Substitutions in a minibinder against polyribonucleotide nucleotidyltransferase

The target is polyribonucleotide nucleotidyltransferase from an Erysipelotrichia bacterium.

Target sequence, possibly a single domain: MIMDIVREAKVGEDFEGEVVRVEDYGAFVRLFGEVDGLCHVSRLGWDYINKASDVVKVGDKLKVRVIEIDDHGKVKVSHREFEEKPADYVERPAKVEHTDRPDNFHKGPRKFHK

Starting binder sequence: MKTIDELYEEYKDEFDSLRDEMIKLQKSVRKNGEGVEELAEKREQYDELYDEFFDQVFAILDAEDS

The two are predicted to dock like this:
């Protein structure tokens, strides 16, 4: 069924894509056909990466997961989900109910449509 | 039309500042466990800033469409 020639990416779907363009701020990863996903440099691994070219280059195969698709069909992906989180990675403790982040956390109104 | 390089220059100082802060905070967390919550907040700010930047990158690329 999903083997049809008409294919759409979905949030949460995994691909092994090919890196087609690398910039300091991230990498463009070909998912299928002519569909590319943009992987932030912060999503290329759990450790800090200064620029995407330090980690990947054009032609590399990269496992990615779709994290967002915008109203224009632009796909955002993440690679770090396939890397093992370091055992000593300190996550935020049980402050789990904080959906009350202050609005001043944003630099002005940030709006986008889903 | 603004180029992607010009756009990046507008964001670069803030990217660099957040990255430097996160590096310092991560060292503090590893050393003595201090700064966990602040590190998580800076990571969120960094991700949101890149998301804004990438939306504008996509807009520039779309504007090259006729």
């Amino acid at each position: 069924m999903i083997m049809d020639i008409v294919r759409e990416a979905k949030v949460g779907e995994d691909f092994e894509g090919e890196v087609v363009r690398v910039e300091d701020y991230g990498a463009f990863v070909r998912l299928f056909g002519e569909v590319d996903g943009l992987c932030h440099v912060s999503r290329l691994g759990w450790d800090y990466i200064n620029k995407a070219s330090d980690v990947v280059k054009v032609g590399d195969k990269l496992k990615v997961r779709v994290i967002e698709i915008d109203d224009h069909g632009k796909v955002k992906v993440s690679h770090r989900e396939f890397e093992e989180k370091p055992a000593d990675y300190v996550e935020r403790p049980a402050k789990v109910e904080h959906t009350d982040r202050p609005d001043n956390f944003h630099k002005g109104p940030r709006k986008f449509h889903k | 039309m603004k180029t992607i390089d010009e756009l990046y220059e507008e964001y670069k100082d803030e990217f660099d500042s957040l990255r430097d802060e996160m590096i310092k905070l991560q060292k503090s967390v590893r050393k003595n466990g201090e700064g966990v919550e602040e590190l998580a907040e800076k990571r969120e700010q960094y991700d949101e800033l890149y998301d804004e930047f990438f939306d504008q990158v996509f807009a520039i690329l779309d504007a090259e469409d006729s």

All structures and binding effects described here are computed rather than measured.

What does V29A+Y50W+D62S do to the starting binder, the first reference? It is computed to be about neutral, so the reference stays. A29 still touches target V90, and W50 lies against target H40 as the tyrosine did. S62 gives up a salt bridge to target K74, while binder Q26 gains contact with target Y89.

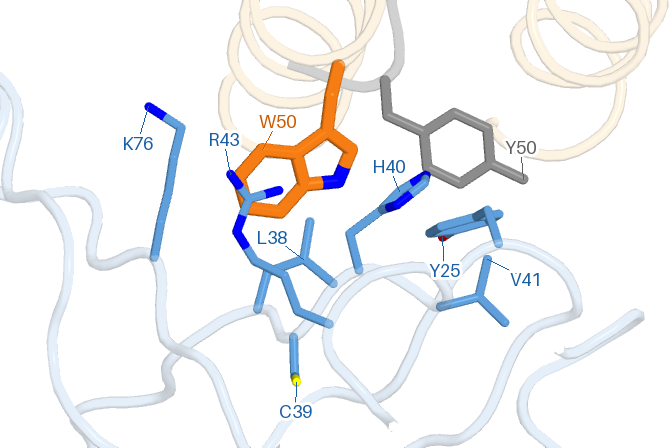
Y50W near target H40, V41 and R43, with the old side chain gray, the new one orange and target residues blue. These views use one predicted model apiece and draw its polar contacts as dashes; some don't hold up in repeat predictions, and the text doesn't count them.

How does Y50E+F54S compare with the reference? The pair is expected to help and is carried forward. E50 keeps the contact with target H40 and adds a hydrogen bond to target S42. Where F54 rested on target L38 and H40, S54 only grazes target L38 and K76. The binder shifts, and its D47 pairs with target R92. Smaller polar side chains may suit this partly polar patch better than two rings.

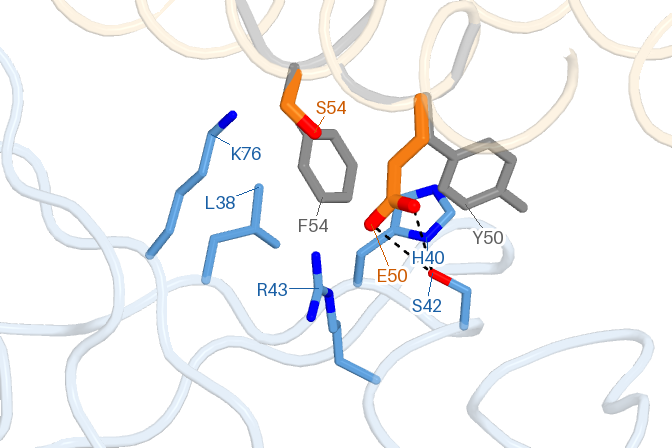
Y50E+F54S near target L38, H40, S42 and K76, with the old binder laid onto the new pose.

What is the effect of Y11F+E14W+D47Y+E48R? It is computed to be unfavorable, and the variant is dropped. W14 reaches target F105 and G108, R48 meets target T99 and D100, and position 11 still has no steady partner. Y47 trades the salt bridge to target R92 for a hydrogen bond to target R80. The binder moves and its Q26 lets go of target D88, so contacts with the target's tail may come at the expense of better ones.

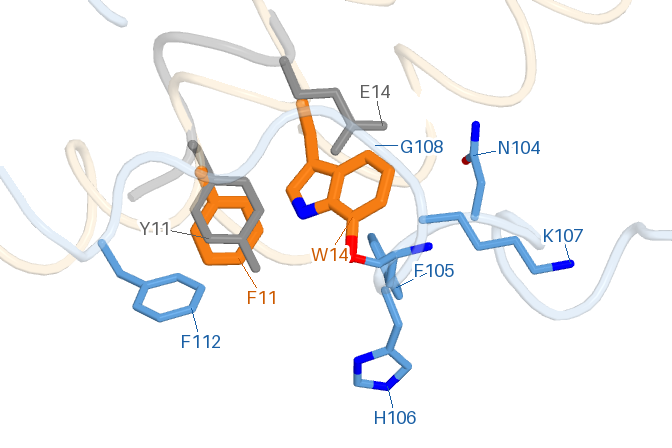
E14W+Y11F with target F105, G108 and F112.

Does Q26N+R43Q change predicted binding? Little difference is expected, and the reference stands. Binder R43 had hydrogen bonds to target Y48, Y89 and the V90 backbone, whereas Q43 bonds to target R92. N26 holds the target backbone at V90 as well as D88, which may make up for the missing arginine.

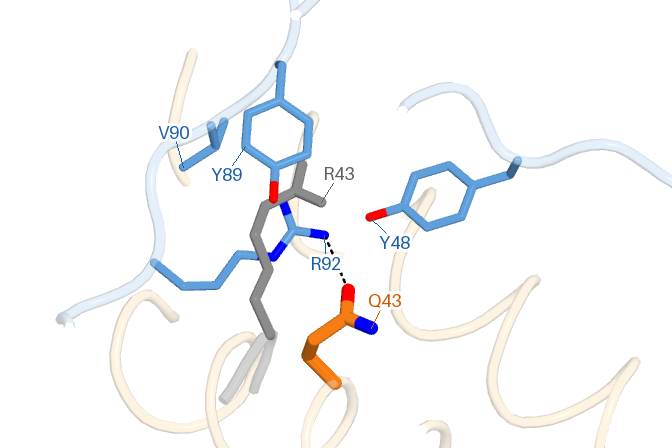
R43Q among target Y48, Y89, V90 and R92.

How does A40L+E44D+D51N+D62N fare? This variant is computed to be favorable and becomes the reference. L40 reaches target V90 while staying against R92, and D44 forms a salt bridge with that arginine, which the longer glutamate hardly touched. N51 replaces a salt bridge to target K76 with a hydrogen bond. N62 does likewise at target K74 and also bonds to target D70, since an amide can donate hydrogen bonds as well as accept them. Any of the four could contribute.

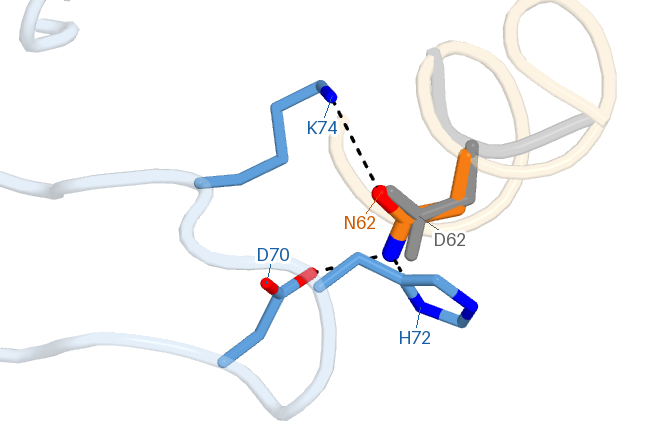
D62N beside target D70, H72 and K74, with the old binder laid onto the new pose.

What follows from N62H+D65N, near the end of the binder's second helix? The pair is expected to hurt and is not kept. H62 touches target H72 but lacks the asparagine's hydrogen bonds to target D70 and K74, and neutral N65 loses the salt bridge to that lysine. Removing two of its partners is a plausible cause.

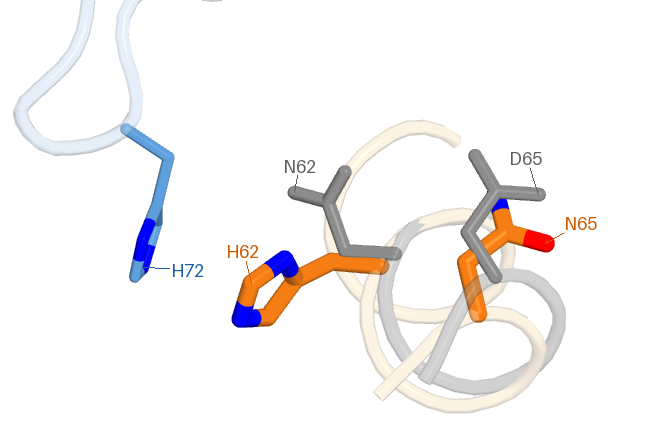
N62H+D65N near target H72, with the old binder laid onto the new pose.

Where does K2M+F15L+V57I leave the design? It is expected to help, and all three substitutions are retained. V57 only brushed target L38, while the larger isoleucine sits against both target Y25 and L38. L15 loses the phenylalanine's contact with target H40, and position 2 stays off the interface. Fuller hydrophobic packing at 57 is a likely explanation, though it is not tested alone.

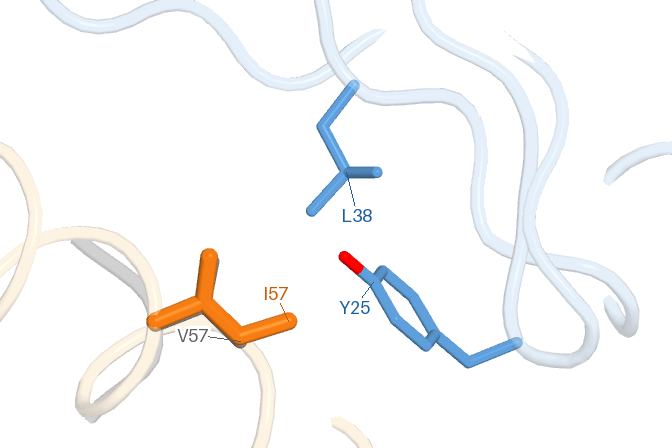
V57I beside target Y25 and L38.

What happens with Y8R+L40V+E50D? The variant is computed to be strongly unfavorable and is discarded. Y8 lay against target D24 and Y25, but in a shifted pose R8 bonds to the backbone of target N50. V40 keeps target R92 and loses V90. Although D50 hydrogen-bonds to target H40 and S42, binder Y46 loses both, suggesting that the new bonds do not repay the lost packing.

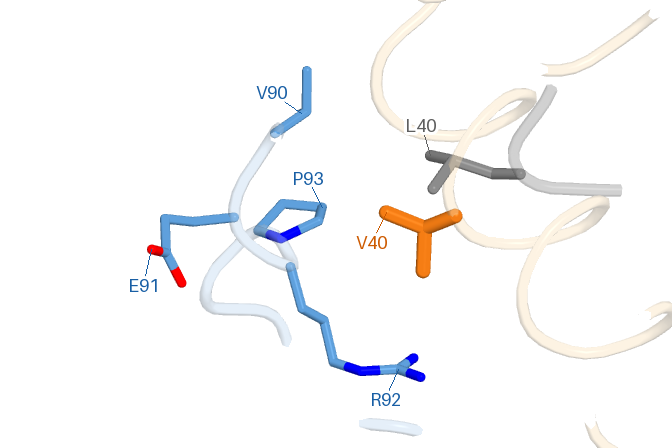
L40V near target V90, E91, R92 and P93.

How does the binder respond to Q26Y+N51Y+F53K? These substitutions are expected to hurt greatly, so none is kept. In the reference, Q26 lies loosely by target D88, N51 bonds to target K76, and F53 rests on target Y25 and H40. The variant cannot be placed reliably on the target, so its contacts offer no explanation, though a charged lysine may be a poor replacement for a packed ring.

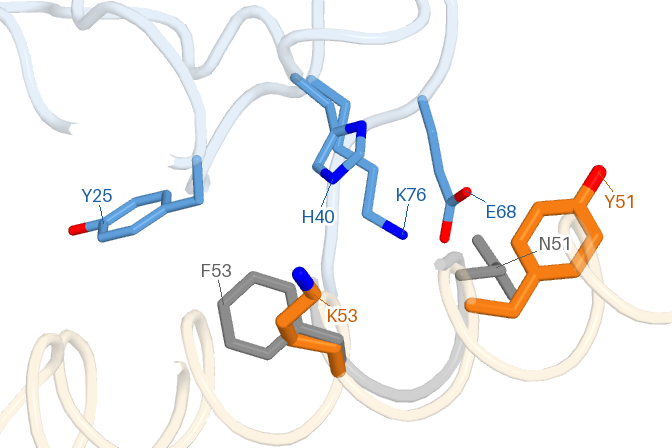
N51Y+F53K near target Y25, H40, E68 and K76, with the variant laid onto the earlier design's pose.

What comes of M22I+R43Q? It is computed to be highly unfavorable, leaving the reference unchanged. Branched I22 scarcely reaches target Y48, where methionine was seated, and Q43 loses the hydrogen bonds to target Y89 and the V90 backbone. R43Q was tolerated earlier alongside Q26N, so the damage may come from M22I, or from losing the arginine without N26 to compensate.

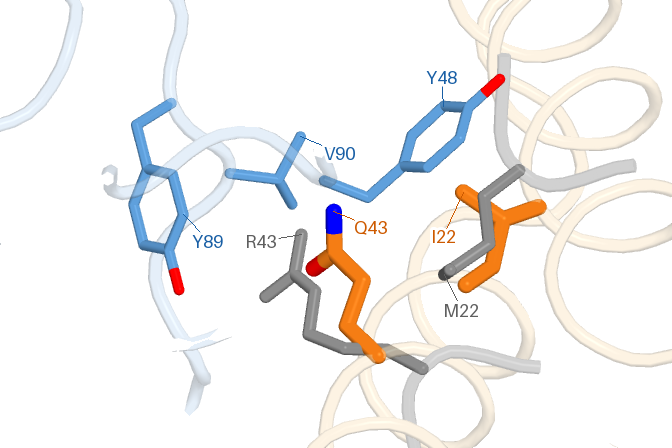
R43Q+M22I with target Y48, Y89 and V90.

What does Y46A+E50H+N62T do? It is expected to hurt badly and is set aside. Alanine removes the ring that covered target H40 and S42, and H50 touches target S42 instead of H40. T62 retains contact with target H72 but none of the hydrogen bonds to target D70, H72 and K74. Two patches lose contacts at once, and either could be responsible.

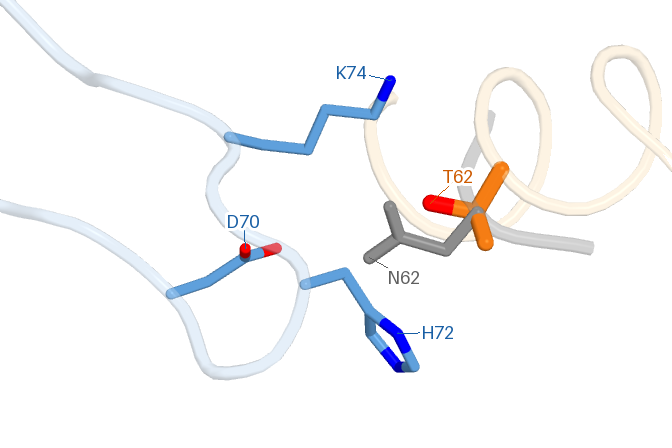
N62T beside target D70, H72 and K74.

How does V36A+D55N compare? The pair is computed to be favorable and joins the reference. Position 36 only skims target V90 with either side chain. D55 formed a salt bridge with target K76 but sat near the acidic target E68. N55 still engages the lysine through a hydrogen bond, so relief of charge repulsion may explain the gain.

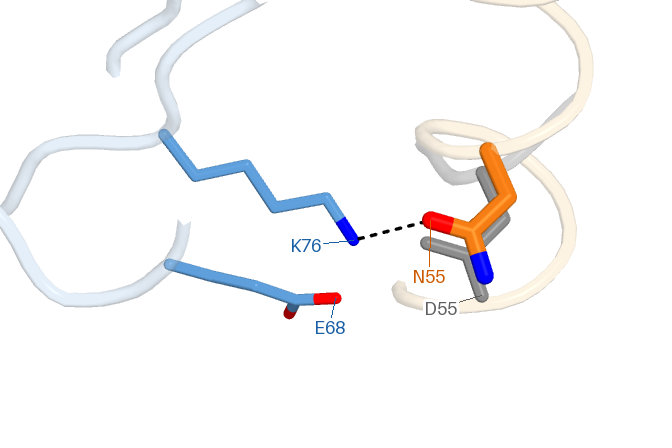
D55N with target E68 and K76.

What is the outcome of R43Q+E50Y+S54F+N62D? The set is expected to hurt considerably and is not adopted. Y50 and F54 restore the starting rings around target H40, while binder F53 loses its contact there, perhaps through crowding. Q43 lacks the arginine's hydrogen bonds to target Y89 and V90. D62 regains a salt bridge to target K74 but forfeits the bonds to target D70 and H72.

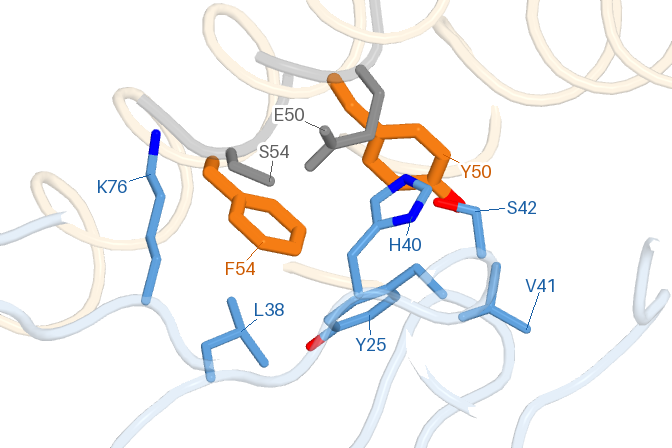
S54F+E50Y near target L38, H40, V41 and K76.

What results from R19L+M22I+L40V+R43L? This variant is computed to be very unfavorable, and the reference holds. L19 and I22 both maintain contact with target Y48. V40 loses target V90 and E91 while gaining P93, and L43 turns to target Y48, its hydrocarbon side chain unable to hydrogen-bond to target Y89 or V90. A looser hold on this target loop is a reasonable explanation.

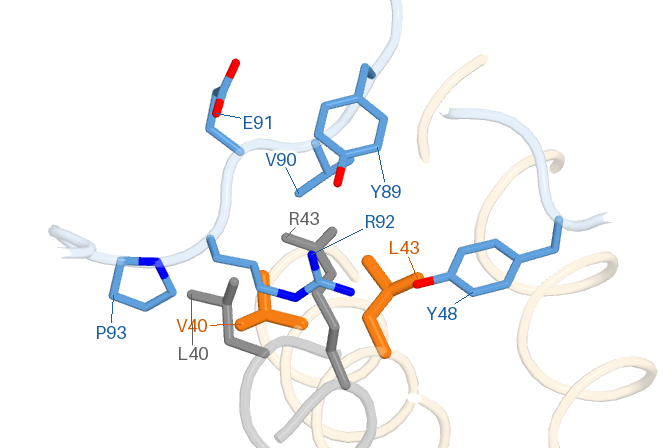
L40V+R43L with target Y48, Y89, V90 and R92.

How does M22W+R30N+L61W affect the design? It is expected to hurt severely and goes no further. W22 still meets target Y48, and W61 adds target F28 to its contact with K74. However, N30 has only a hydrogen bond to target D88 where arginine had a salt bridge. Binder I23, V29 and R43 also lose interactions with target Y48, V90 and Y89, respectively, possibly because bulky W22 disturbs its neighbors.

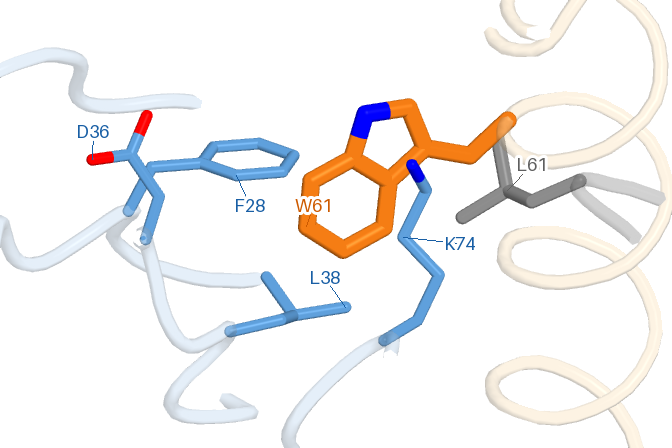
L61W near target F28, D36, L38 and K74.

What about M1S+L15F+S66Q? It is computed to be favorable and becomes the reference. Positions 1 and 66 have no steady target contact before or after, while F15 recovers the contact with target H40 that leucine lacked. The ring probably contributes, in which case the earlier variant containing F15L gained through its other substitutions.

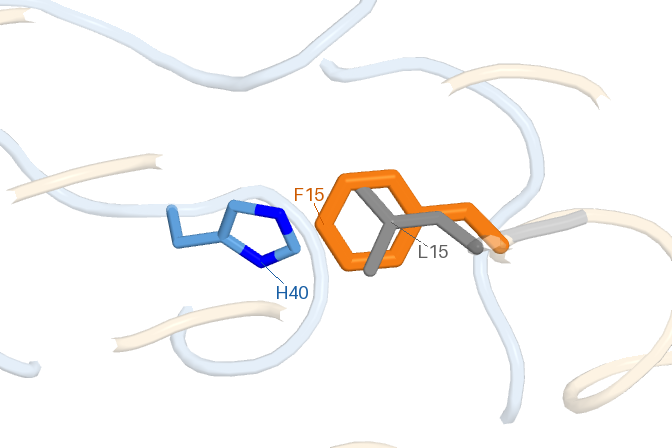
L15F beside target H40.

This variant is the best overall, with a confidently modelled interface and far better predicted binding than the start. It carries M1S+K2M+V36A+A40L+E44D+Y50E+D51N+F54S+D55N+V57I+D62N+S66Q.

Final binder sequence: SMTIDELYEEYKDEFDSLRDEMIKLQKSVRKNGEGAEELLEKRDQYDELENEFSNQIFAILNAEDQ

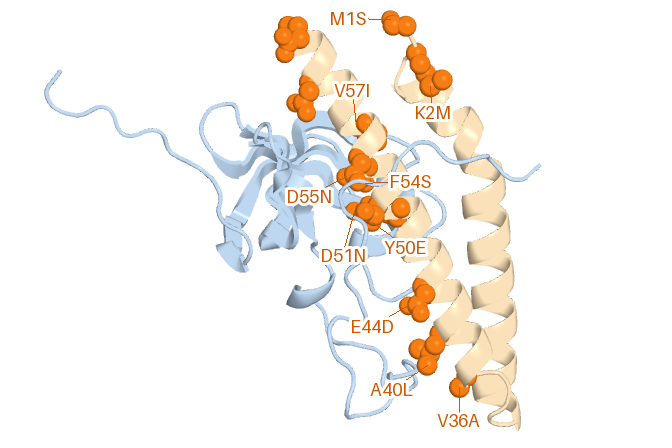
The whole final complex, with the target pale blue, the binder pale orange and side chains that differ from the start as orange spheres.

Because substitutions came in groups, preferences at single positions are inferences. Along the target loop from D88 to R92, the predictions favor arginines at binder positions 30 and 43, leucine at 40 and aspartate at 44, with flexible M22 against target Y48. Around target Y25, L38 and H40, they favor binder rings at 8, 15, 46, 53 and 58 and isoleucine at 57, together with glutamate at 50 and a small serine at 54. Where target E68 and D70 mingle with K74 and K76, they favor neutral asparagines at binder positions 51, 55 and 62, with an aspartate kept at 65.

The predictions argue against rings at both 50 and 54, a shorter side chain at 40, isoleucine or tryptophan at 22, and removing the rings at 8, 46 or 53. They also disfavor giving up the hydrogen bonds of binder R43 or N62 with nothing to replace them.